The binder covers a largely helical patch on a CoA-binding domain-containing protein from Bacteroidota. Aromatic and aliphatic side chains make up most of this surface, with a lysine set among them.

Target sequence: MKRTLIIGASVNPSRYANIAANKLVAFGHQILLLGLKKGTLLGETIQTEKVNWENVDTVTLYINPTRQPEYYDYIISLNPKRVIFNPGTENAEFQSILLSKNIIPVEACTLVMLVTGQY

The starting binder is a nanobody: QVQLVETGGGLVQPGGSLKLSCAASGSSVSNYLMGWYRQAPGKQRELVATMFPDGRTRSEDSVKGRFTISRDNAKNTVYLQMNSLKPEDTAVYYCNALSVSGNIRDYWGQGTQVTVSS

Modelled complex:
């Protein structure tokens, strides 16, 4: 079980972040949700403010690189083991920062990792 | 796109067995992460078994040792063999297909009712 923060969470079922949230829970992972619009997904609240969560194993990004800088300090403060950069979210600057903090940057699709058993 | 039709549900006594079928059309089941989910009244839908595209399988702890997922590529069908059925297995069972090739897409069947009653 890997406690996972989804940044870019949405109640819109056509969004990849929404499908990812559903499959993460289906595979027995706890989810934490941060997004632009407050809502409820899988019994969890989508927070619109940066909550200081504890014991976050993984952060998975569904926000484009131009929105990521405001999250650098926040994500580092959570001290996750890894940060997943889903397709279209790749950010060399942030990945370099993460490496300097001993946080593993992963360029991968979360759903592909689940499908292939590599999550 | 794939279309999924579940069959094989019904009424069965505790301790009995059923085999559910999920017939797929429009695309091969081997291209998808295939899953059986169930939803009991008033509860959230839960995953019970998974068939990975490469043929690996997983049964969730709640049904481990009792339910087995299998696939027949020639018939383009995924099965759920349910043994040692209990009243708590009563639910609507749904087949799901997830594609991660190209656009990510999630497909559901209409479901089949399984009722385990003494």
């Amino acid at each position: 079980m890997k406690r996972t923060l989804i940044i870019g969470a949405s109640v819109n079922p056509s969004r990849y972040a929404n499908i990812a949230a559903n499959k993460l829970v289906a595979f027995g992972h706890q989810i934490l949700l941060l997004g632009l619009k407050k809502g409820t997904l899988l019994g969890e609240t989508i927070q619109t403010e940066k909550v200081n969560w504890e014991n976050v194993d993984t952060v998975t990004l569904y926000i484009n690189p131009t929105r990521q800088p405001e999250y650098y300090d926040y994500i580092i403060s959570l001290n996750p083991k890894r940060v997943i950069f889903n397709p279209g979210t790749e950010n060399a600057e942030f990945q370099s920062i993460l490496l300097s903090k001993n946080i593993i940057p992963v360029e991968a699709c979360t759903l592909v990792m689940l499908v292939t058993g590599q999550y | 796109q794939v279309q999924l039709v579940e069959t094989g549900g019904g009424l069965v006594q505790p301790g009995g067995s059923l085999k559910l079928s999920c017939a797929a059309s429009g695309s091969s089941v081997s291209n998808y992460l295939m899953g059986w989910y169930r939803q009991a009244p008033g509860k959230q839908r839960e995953l019970v078994a998974t068939m990975f595209p490469d043929g690996r399988t997983r049964s969730e702890d709640s049904v481990k040792g009792r339910f087995t997922i299998s696939r027949d590529n020639a018939k383009n069908t995924v099965y759920l063999q349910m043994n040692s059925l209990k009243p708590e297995d009563t639910a609507v069972y749904y087949c799901n297909a997830l594609s991660v090739s190209g656009n990510i897409r999630d497909y559901w069947g209409q479901g089949t009712q399984v009722t385990v009653s003494s």

Residues are numbered sequentially along each chain, without an antibody numbering scheme. Every structure, gain and loss described here is computed rather than measured.

At the outset, binder residues Leu33 in CDR1 and Phe52 in CDR2 lie against target Phe27 and Val115, while CDR3 covers target Tyr16, Leu111 and Val112. Target Lys23 forms a salt bridge with binder Asp106 and hydrogen bonds with binder Tyr37 and Asn96. Each mutant is made from the best binder so far, called the template, and compared with it.

Ile104Pro versus the template gives the predicted advantage to the template. Ile104, in CDR3, rests against target Tyr16 and Leu111, and its backbone hydrogen-bonds to Tyr16. Proline restricts the backbone and has no amide hydrogen, which may disturb this arrangement, but the mutant has no reliable bound structure in which to check. The starting sequence remains the template.

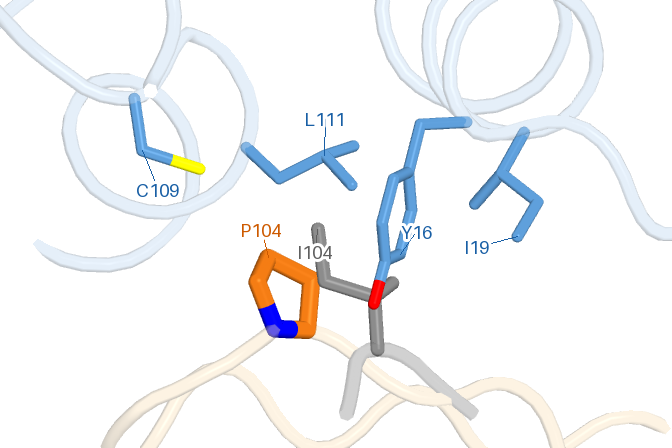
Ile104Pro near target Tyr16, Ile19 and Leu111, with the old side chain gray, the new one orange and target residues blue. Only one of the repeated predictions is pictured each time, with dashes for its possible hydrogen bonds; the description keeps to bonds found in a majority of the models.

The Pro53Ile+Leu98Phe+Ile104Pro mutant is predicted to associate with the target more readily than the template. Ile53 keeps the contact with target Val115 and adds a hydrogen bond between their backbones, plausibly because replacing proline frees an amide hydrogen. Where Leu98 met only target Lys23, Phe98 also reaches Ile19, Leu111 and Val115. Pro104 gives up the hydrogen bond to target Tyr16 but lies against Tyr16, Ile19 and Leu111.

Elsewhere, binder Thr50 gains contact with target Phe27, and binder Phe52 with target Thr116 and Gly117, while Tyr37 and Asn96 lose their hydrogen bonds to target Lys23. A substitution that is unfavorable alone can thus belong to a favorable combination, although no single change can be credited. All three enter the template.

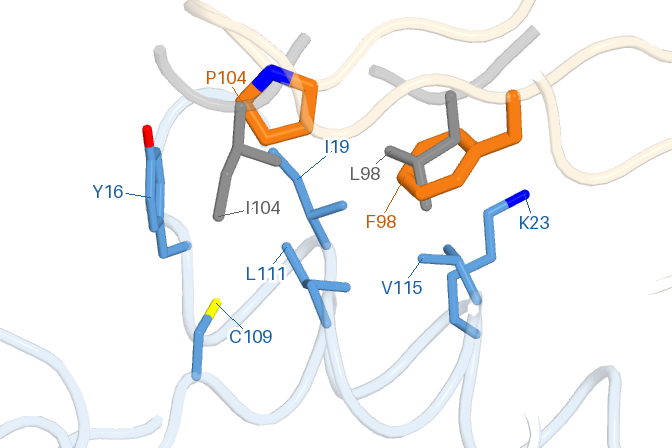
Ile104Pro and Leu98Phe beside target Tyr16, Ile19, Lys23, Leu111 and Val115.

According to the prediction, Leu33Gln+Phe98Trp+Pro104Leu binds far worse than the template. The original residues all make nonpolar contacts, together spanning the target from Tyr16 to Phe27 and Val115. Glutamine introduces polarity, tryptophan adds bulk and leucine relaxes the backbone. Any of these could be responsible, and the mutant cannot be placed on the target with confidence.

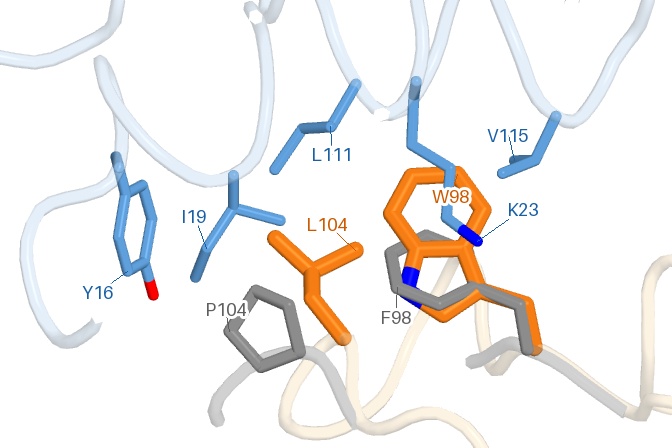
Phe98Trp and Pro104Leu overlaid on the template's pose, near target Tyr16, Ile19 and Lys23.

The computed affinity of Asp54Gly+Arg56Ile+Asp106Gln comes out far behind that of the template. Asp54 only grazes target Thr116, but Arg56 hydrogen-bonds to the target backbone at Thr116 and Gly117, and Asp106 pairs with target Lys23. Isoleucine cannot make those side-chain hydrogen bonds, and glutamine has no charge for a salt bridge. These are likely costs, though the mutant's binding geometry is uncertain.

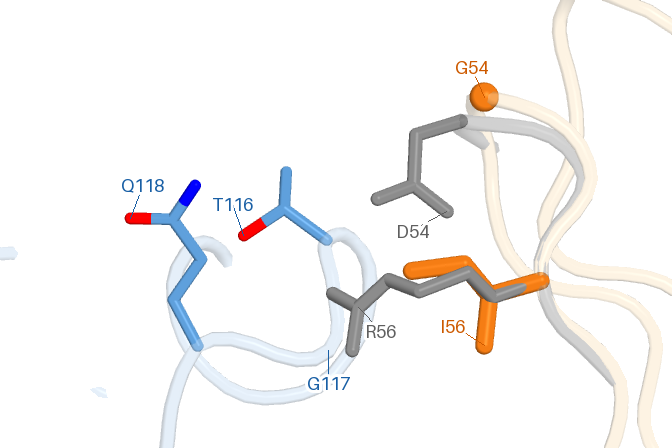
Arg56Ile and Asp54Gly overlaid on the template's pose, beside target Thr116, Gly117 and Gln118.

The sequence containing Leu33Ile is expected to bind much more loosely than the template. Leu33 sits against target Phe27 and Val115, whereas no dependable contacts can be assigned to Ile33. The two residues are isomers, but isoleucine branches closer to the backbone. The size of the loss suggests that shape matters here as well as hydrophobicity.

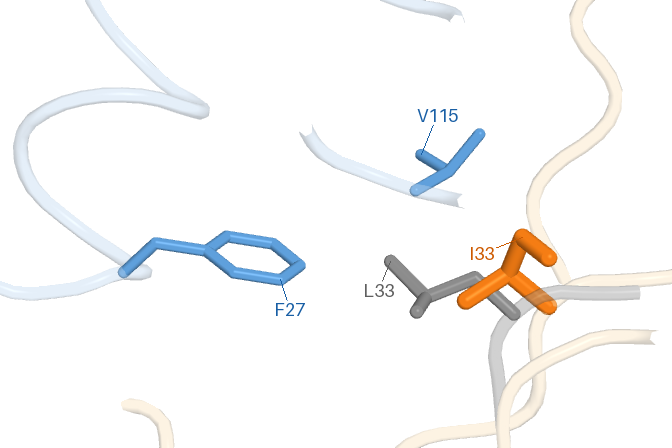
Leu33Ile with target Phe27 and Val115.

The modelled effect of Thr50Phe+Phe52Tyr is to weaken binding. Phe50 touches target Phe27, as threonine did. Tyr52 stays on target Thr116 and Gly117 but loses Phe27, and binder Arg56 no longer lies against Gly117. The enlarged CDR2 side chains may compete for room around Phe27, although their effects cannot be separated. Neither is kept.

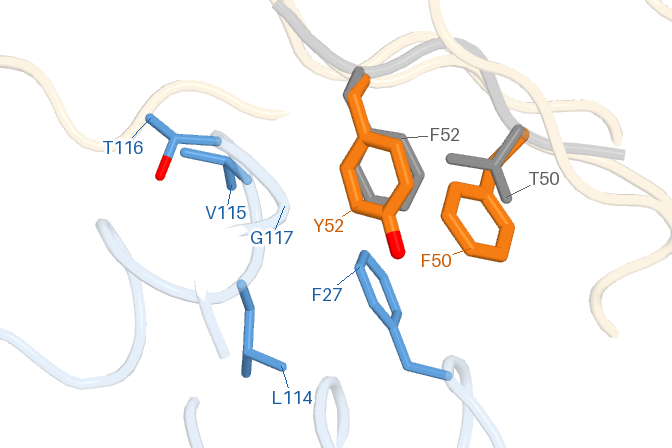
Phe52Tyr and Thr50Phe beside target Phe27, Val115, Thr116 and Gly117.

Between Asp54Gly+Gly102Asp and the template, the predicted advantage goes to the mutant. Asp54 had a marginal contact with target Thr116, and Gly102 a backbone hydrogen bond to target Tyr16. Neither replacement touches the target consistently in this model, and binder Arg56 loses its packing against target Gly117. The contacts therefore do not explain the gain. Both substitutions are carried forward.

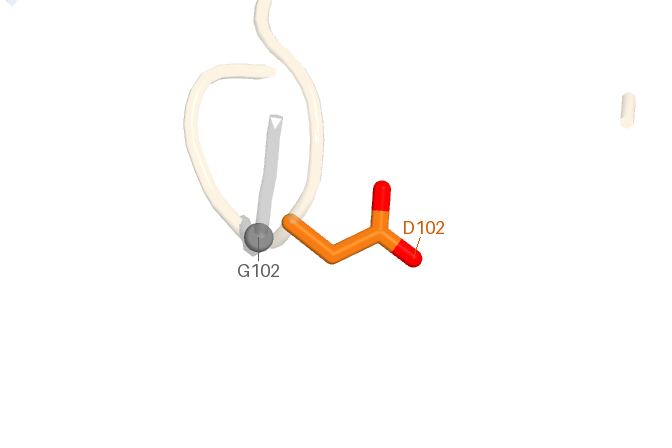
Gly102Asp, with no target residue close enough to be drawn.

The Arg56Ser+Phe98Met+Val100Leu mutant is computed to associate far less readily than the template. Arg56 reaches the backbone of target Gly117, Phe98 spreads across target Ile19, Lys23, Leu111 and Val115, and Val100 shares the last two. No trustworthy complex emerges for the mutant. Serine may be too short, or flexible methionine a poor substitute for a flat ring, but the loss belongs to the set as a whole.

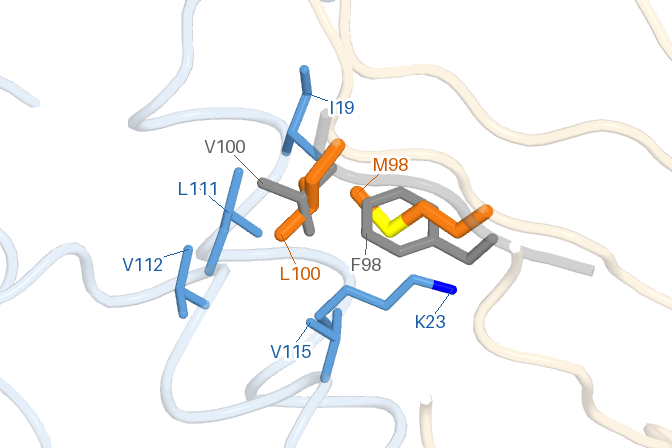
Phe98Met and Val100Leu near target Ile19, Lys23, Leu111, Val112 and Val115.

By prediction, Phe52Pro+Asn96Thr+Phe98Asp binds far worse than the template. Asn96 scarcely reaches target Lys23, but both phenylalanines make broad contacts, with Phe52 covering target Phe27 and Val115 through Gly117. The mutant's placement is unresolved. Removing both rings probably sacrifices much buried surface, and Asp98 would bring a charge next to nonpolar residues, a cost that nearby Lys23 need not offset.

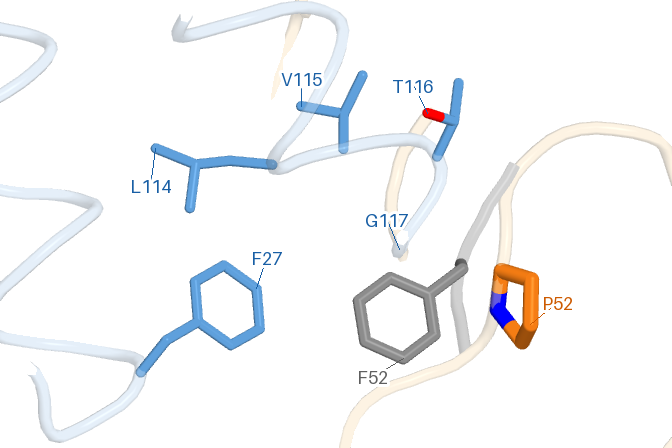
Phe52Pro overlaid on the template's pose, with target Phe27, Val115, Thr116 and Gly117.

Set against the template, the predicted affinity of Val100Leu comes out ahead. Val100 touches target Leu111 and Val115; leucine, one carbon larger, keeps both and also reaches Val112. Fuller coverage of this nonpolar helix face appears to outweigh the loss of contact between binder Pro104 and target Leu111. Leu100 joins the template. Its benefit in isolation suggests that the earlier loss with Arg56Ser+Phe98Met+Val100Leu arises from the other substitutions or from the combination.

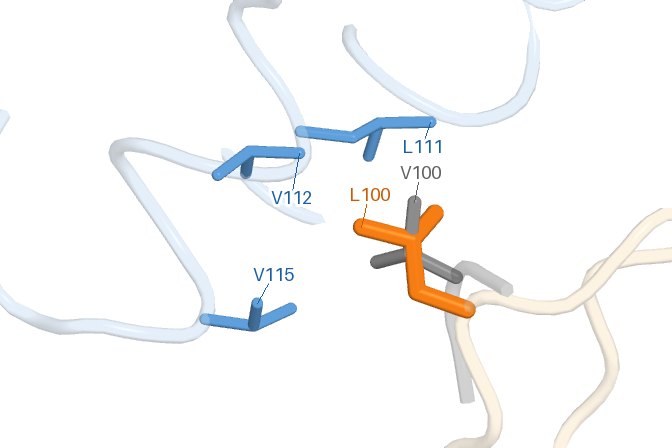
Val100Leu with target Leu111, Val112 and Val115.

The sequence containing Arg58Asp+Phe98Trp+Pro104Glu is modelled as binding much more loosely than the template. Arg58 hydrogen-bonds to the backbone of target Phe27, Phe98 now covers target Ile19, Lys23 and Val115, and Pro104 lies on target Tyr16 and Ile19. Aspartate cannot replace arginine as a donor, tryptophan may be too large, and glutamate puts a charge at a nonpolar contact. Without a credible bound structure, these remain possibilities.

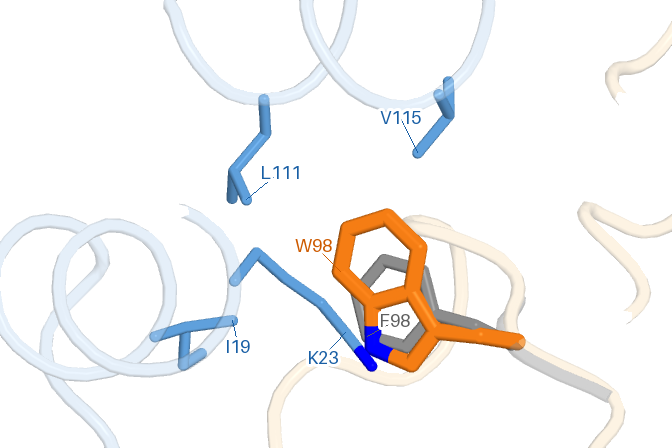
Phe98Trp overlaid on the template's pose, among target Ile19, Lys23, Leu111 and Val115.

What Thr50Met does to predicted binding is weaken it. Threonine and methionine both rest on target Phe27, so the contacts offer no clear cause. Together with the earlier mutant containing Phe50, the result hints that extra bulk is unwelcome here. The template retains Thr50.

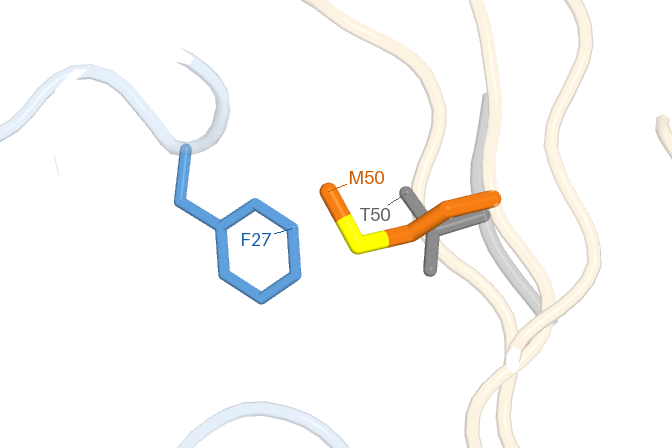
Thr50Met beside target Phe27.

Comparing Ile53Asn+Ser101Tyr with the template gives the template a large computed advantage. Asn53 preserves both the backbone hydrogen bond and the packing with target Val115. Ser101 only brushes target Tyr16, and Tyr101 finds no consistent partner. Binder Phe52, however, loses contact with Val115. Poorer nonpolar cover of that valine may contribute, but such modest changes do not fully account for the loss.

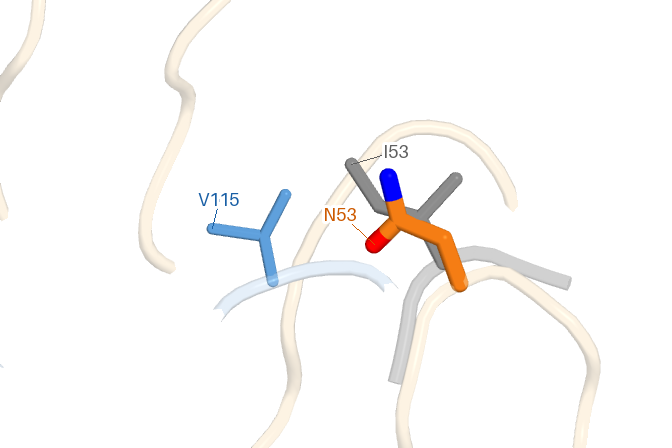
Ile53Asn beside target Val115.

The Arg56Leu+Asp106Phe mutant is expected to associate far less readily than the template. Its nonpolar side chains can supply neither the hydrogen bond from Arg56 to target Gly117 nor the salt bridge from Asp106 to target Lys23, and no convincing bound arrangement is found. This echoes the earlier replacement of the same pair, again without showing which matters more.

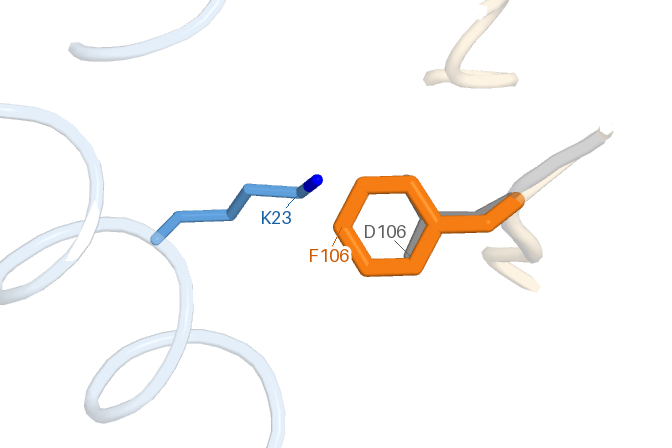
Asp106Phe overlaid on the template's pose, next to target Lys23.

The prediction has Thr50Trp+Phe98Tyr binding far worse than the template. Thr50 adjoins target Phe27, and Phe98 lies over target Ile19, Lys23 and Val115; the new contacts cannot be established. Tryptophan may crowd position 50, in keeping with the other large residues tried there, while the tyrosine hydroxyl may be buried without a partner.

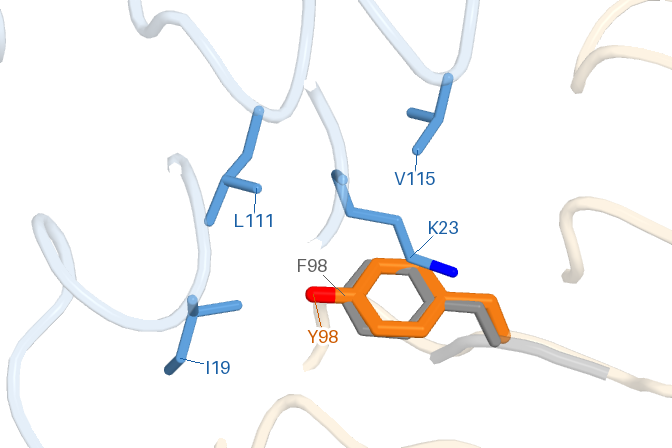
Phe98Tyr among target Ile19, Lys23, Leu111 and Val115.

The modelled affinity of Phe52Arg+Asp106Trp falls far behind that of the template. A charged side chain replaces the ring that covers target Phe27 and Val115, and an uncharged ring replaces the carboxylate paired with target Lys23. Both exchanges seem chemically mismatched to their sites, although the mutant's position on the target is too uncertain to confirm this. Neither is retained.

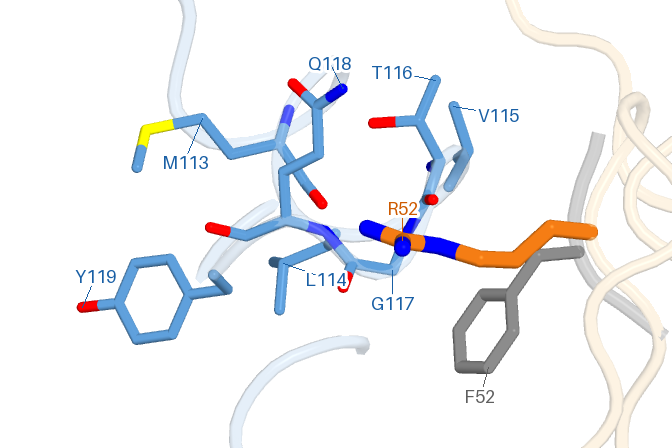
Phe52Arg overlaid on the template's pose, beside target Met113 through Tyr119.

The best design overall is Pro53Ile+Asp54Gly+Leu98Phe+Val100Leu+Gly102Asp+Ile104Pro. It is predicted to bind far better than the starting nanobody, and its interface is modelled with confidence.

Final sequence: QVQLVETGGGLVQPGGSLKLSCAASGSSVSNYLMGWYRQAPGKQRELVATMFIGGRTRSEDSVKGRFTISRDNAKNTVYLQMNSLKPEDTAVYYCNAFSLSDNPRDYWGQGTQVTVSS

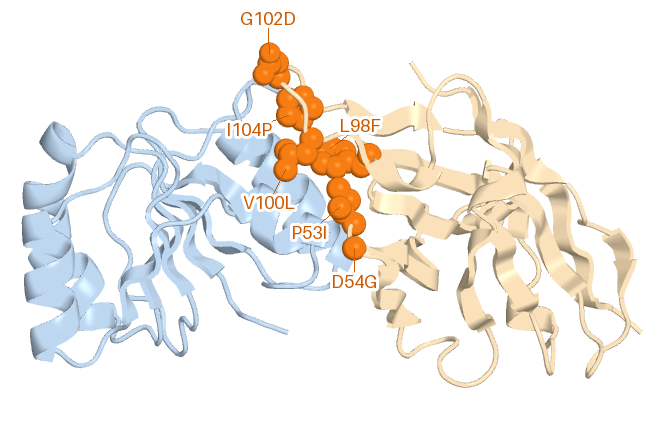
The whole final complex, with the target pale blue, the binder pale orange and side chains that differ from the start as orange spheres.

For this target, the predictions favor a closely fitted nonpolar core. Binder Leu33 and Phe52 cover target Phe27 and Val115, with Leu47 and a small Thr50 also against Phe27. Ile53 meets target Val115 through both packing and a backbone hydrogen bond. In CDR3, the favored residues are phenylalanine at 98, over target Ile19, Lys23 and Val115, and leucine at 100, against target Leu111, Val112 and Val115. Pro104 fits against target Tyr16 and Ile19, but is favored only in combination.

Around this core, the predictions favor keeping the polar anchors: Arg56 and Arg58 as donors to the target backbone at Gly117 and Phe27, respectively, and Asp106 opposite target Lys23. In the final model, the backbone of Asp102 also hydrogen-bonds to target Tyr16. Single substitutions argue against isoleucine at binder position 33 and methionine at 50. Combined substitutions argue, less specifically, against removing the anchors, adding charge or polarity to the core, and replacing either phenylalanine, even with another aromatic residue.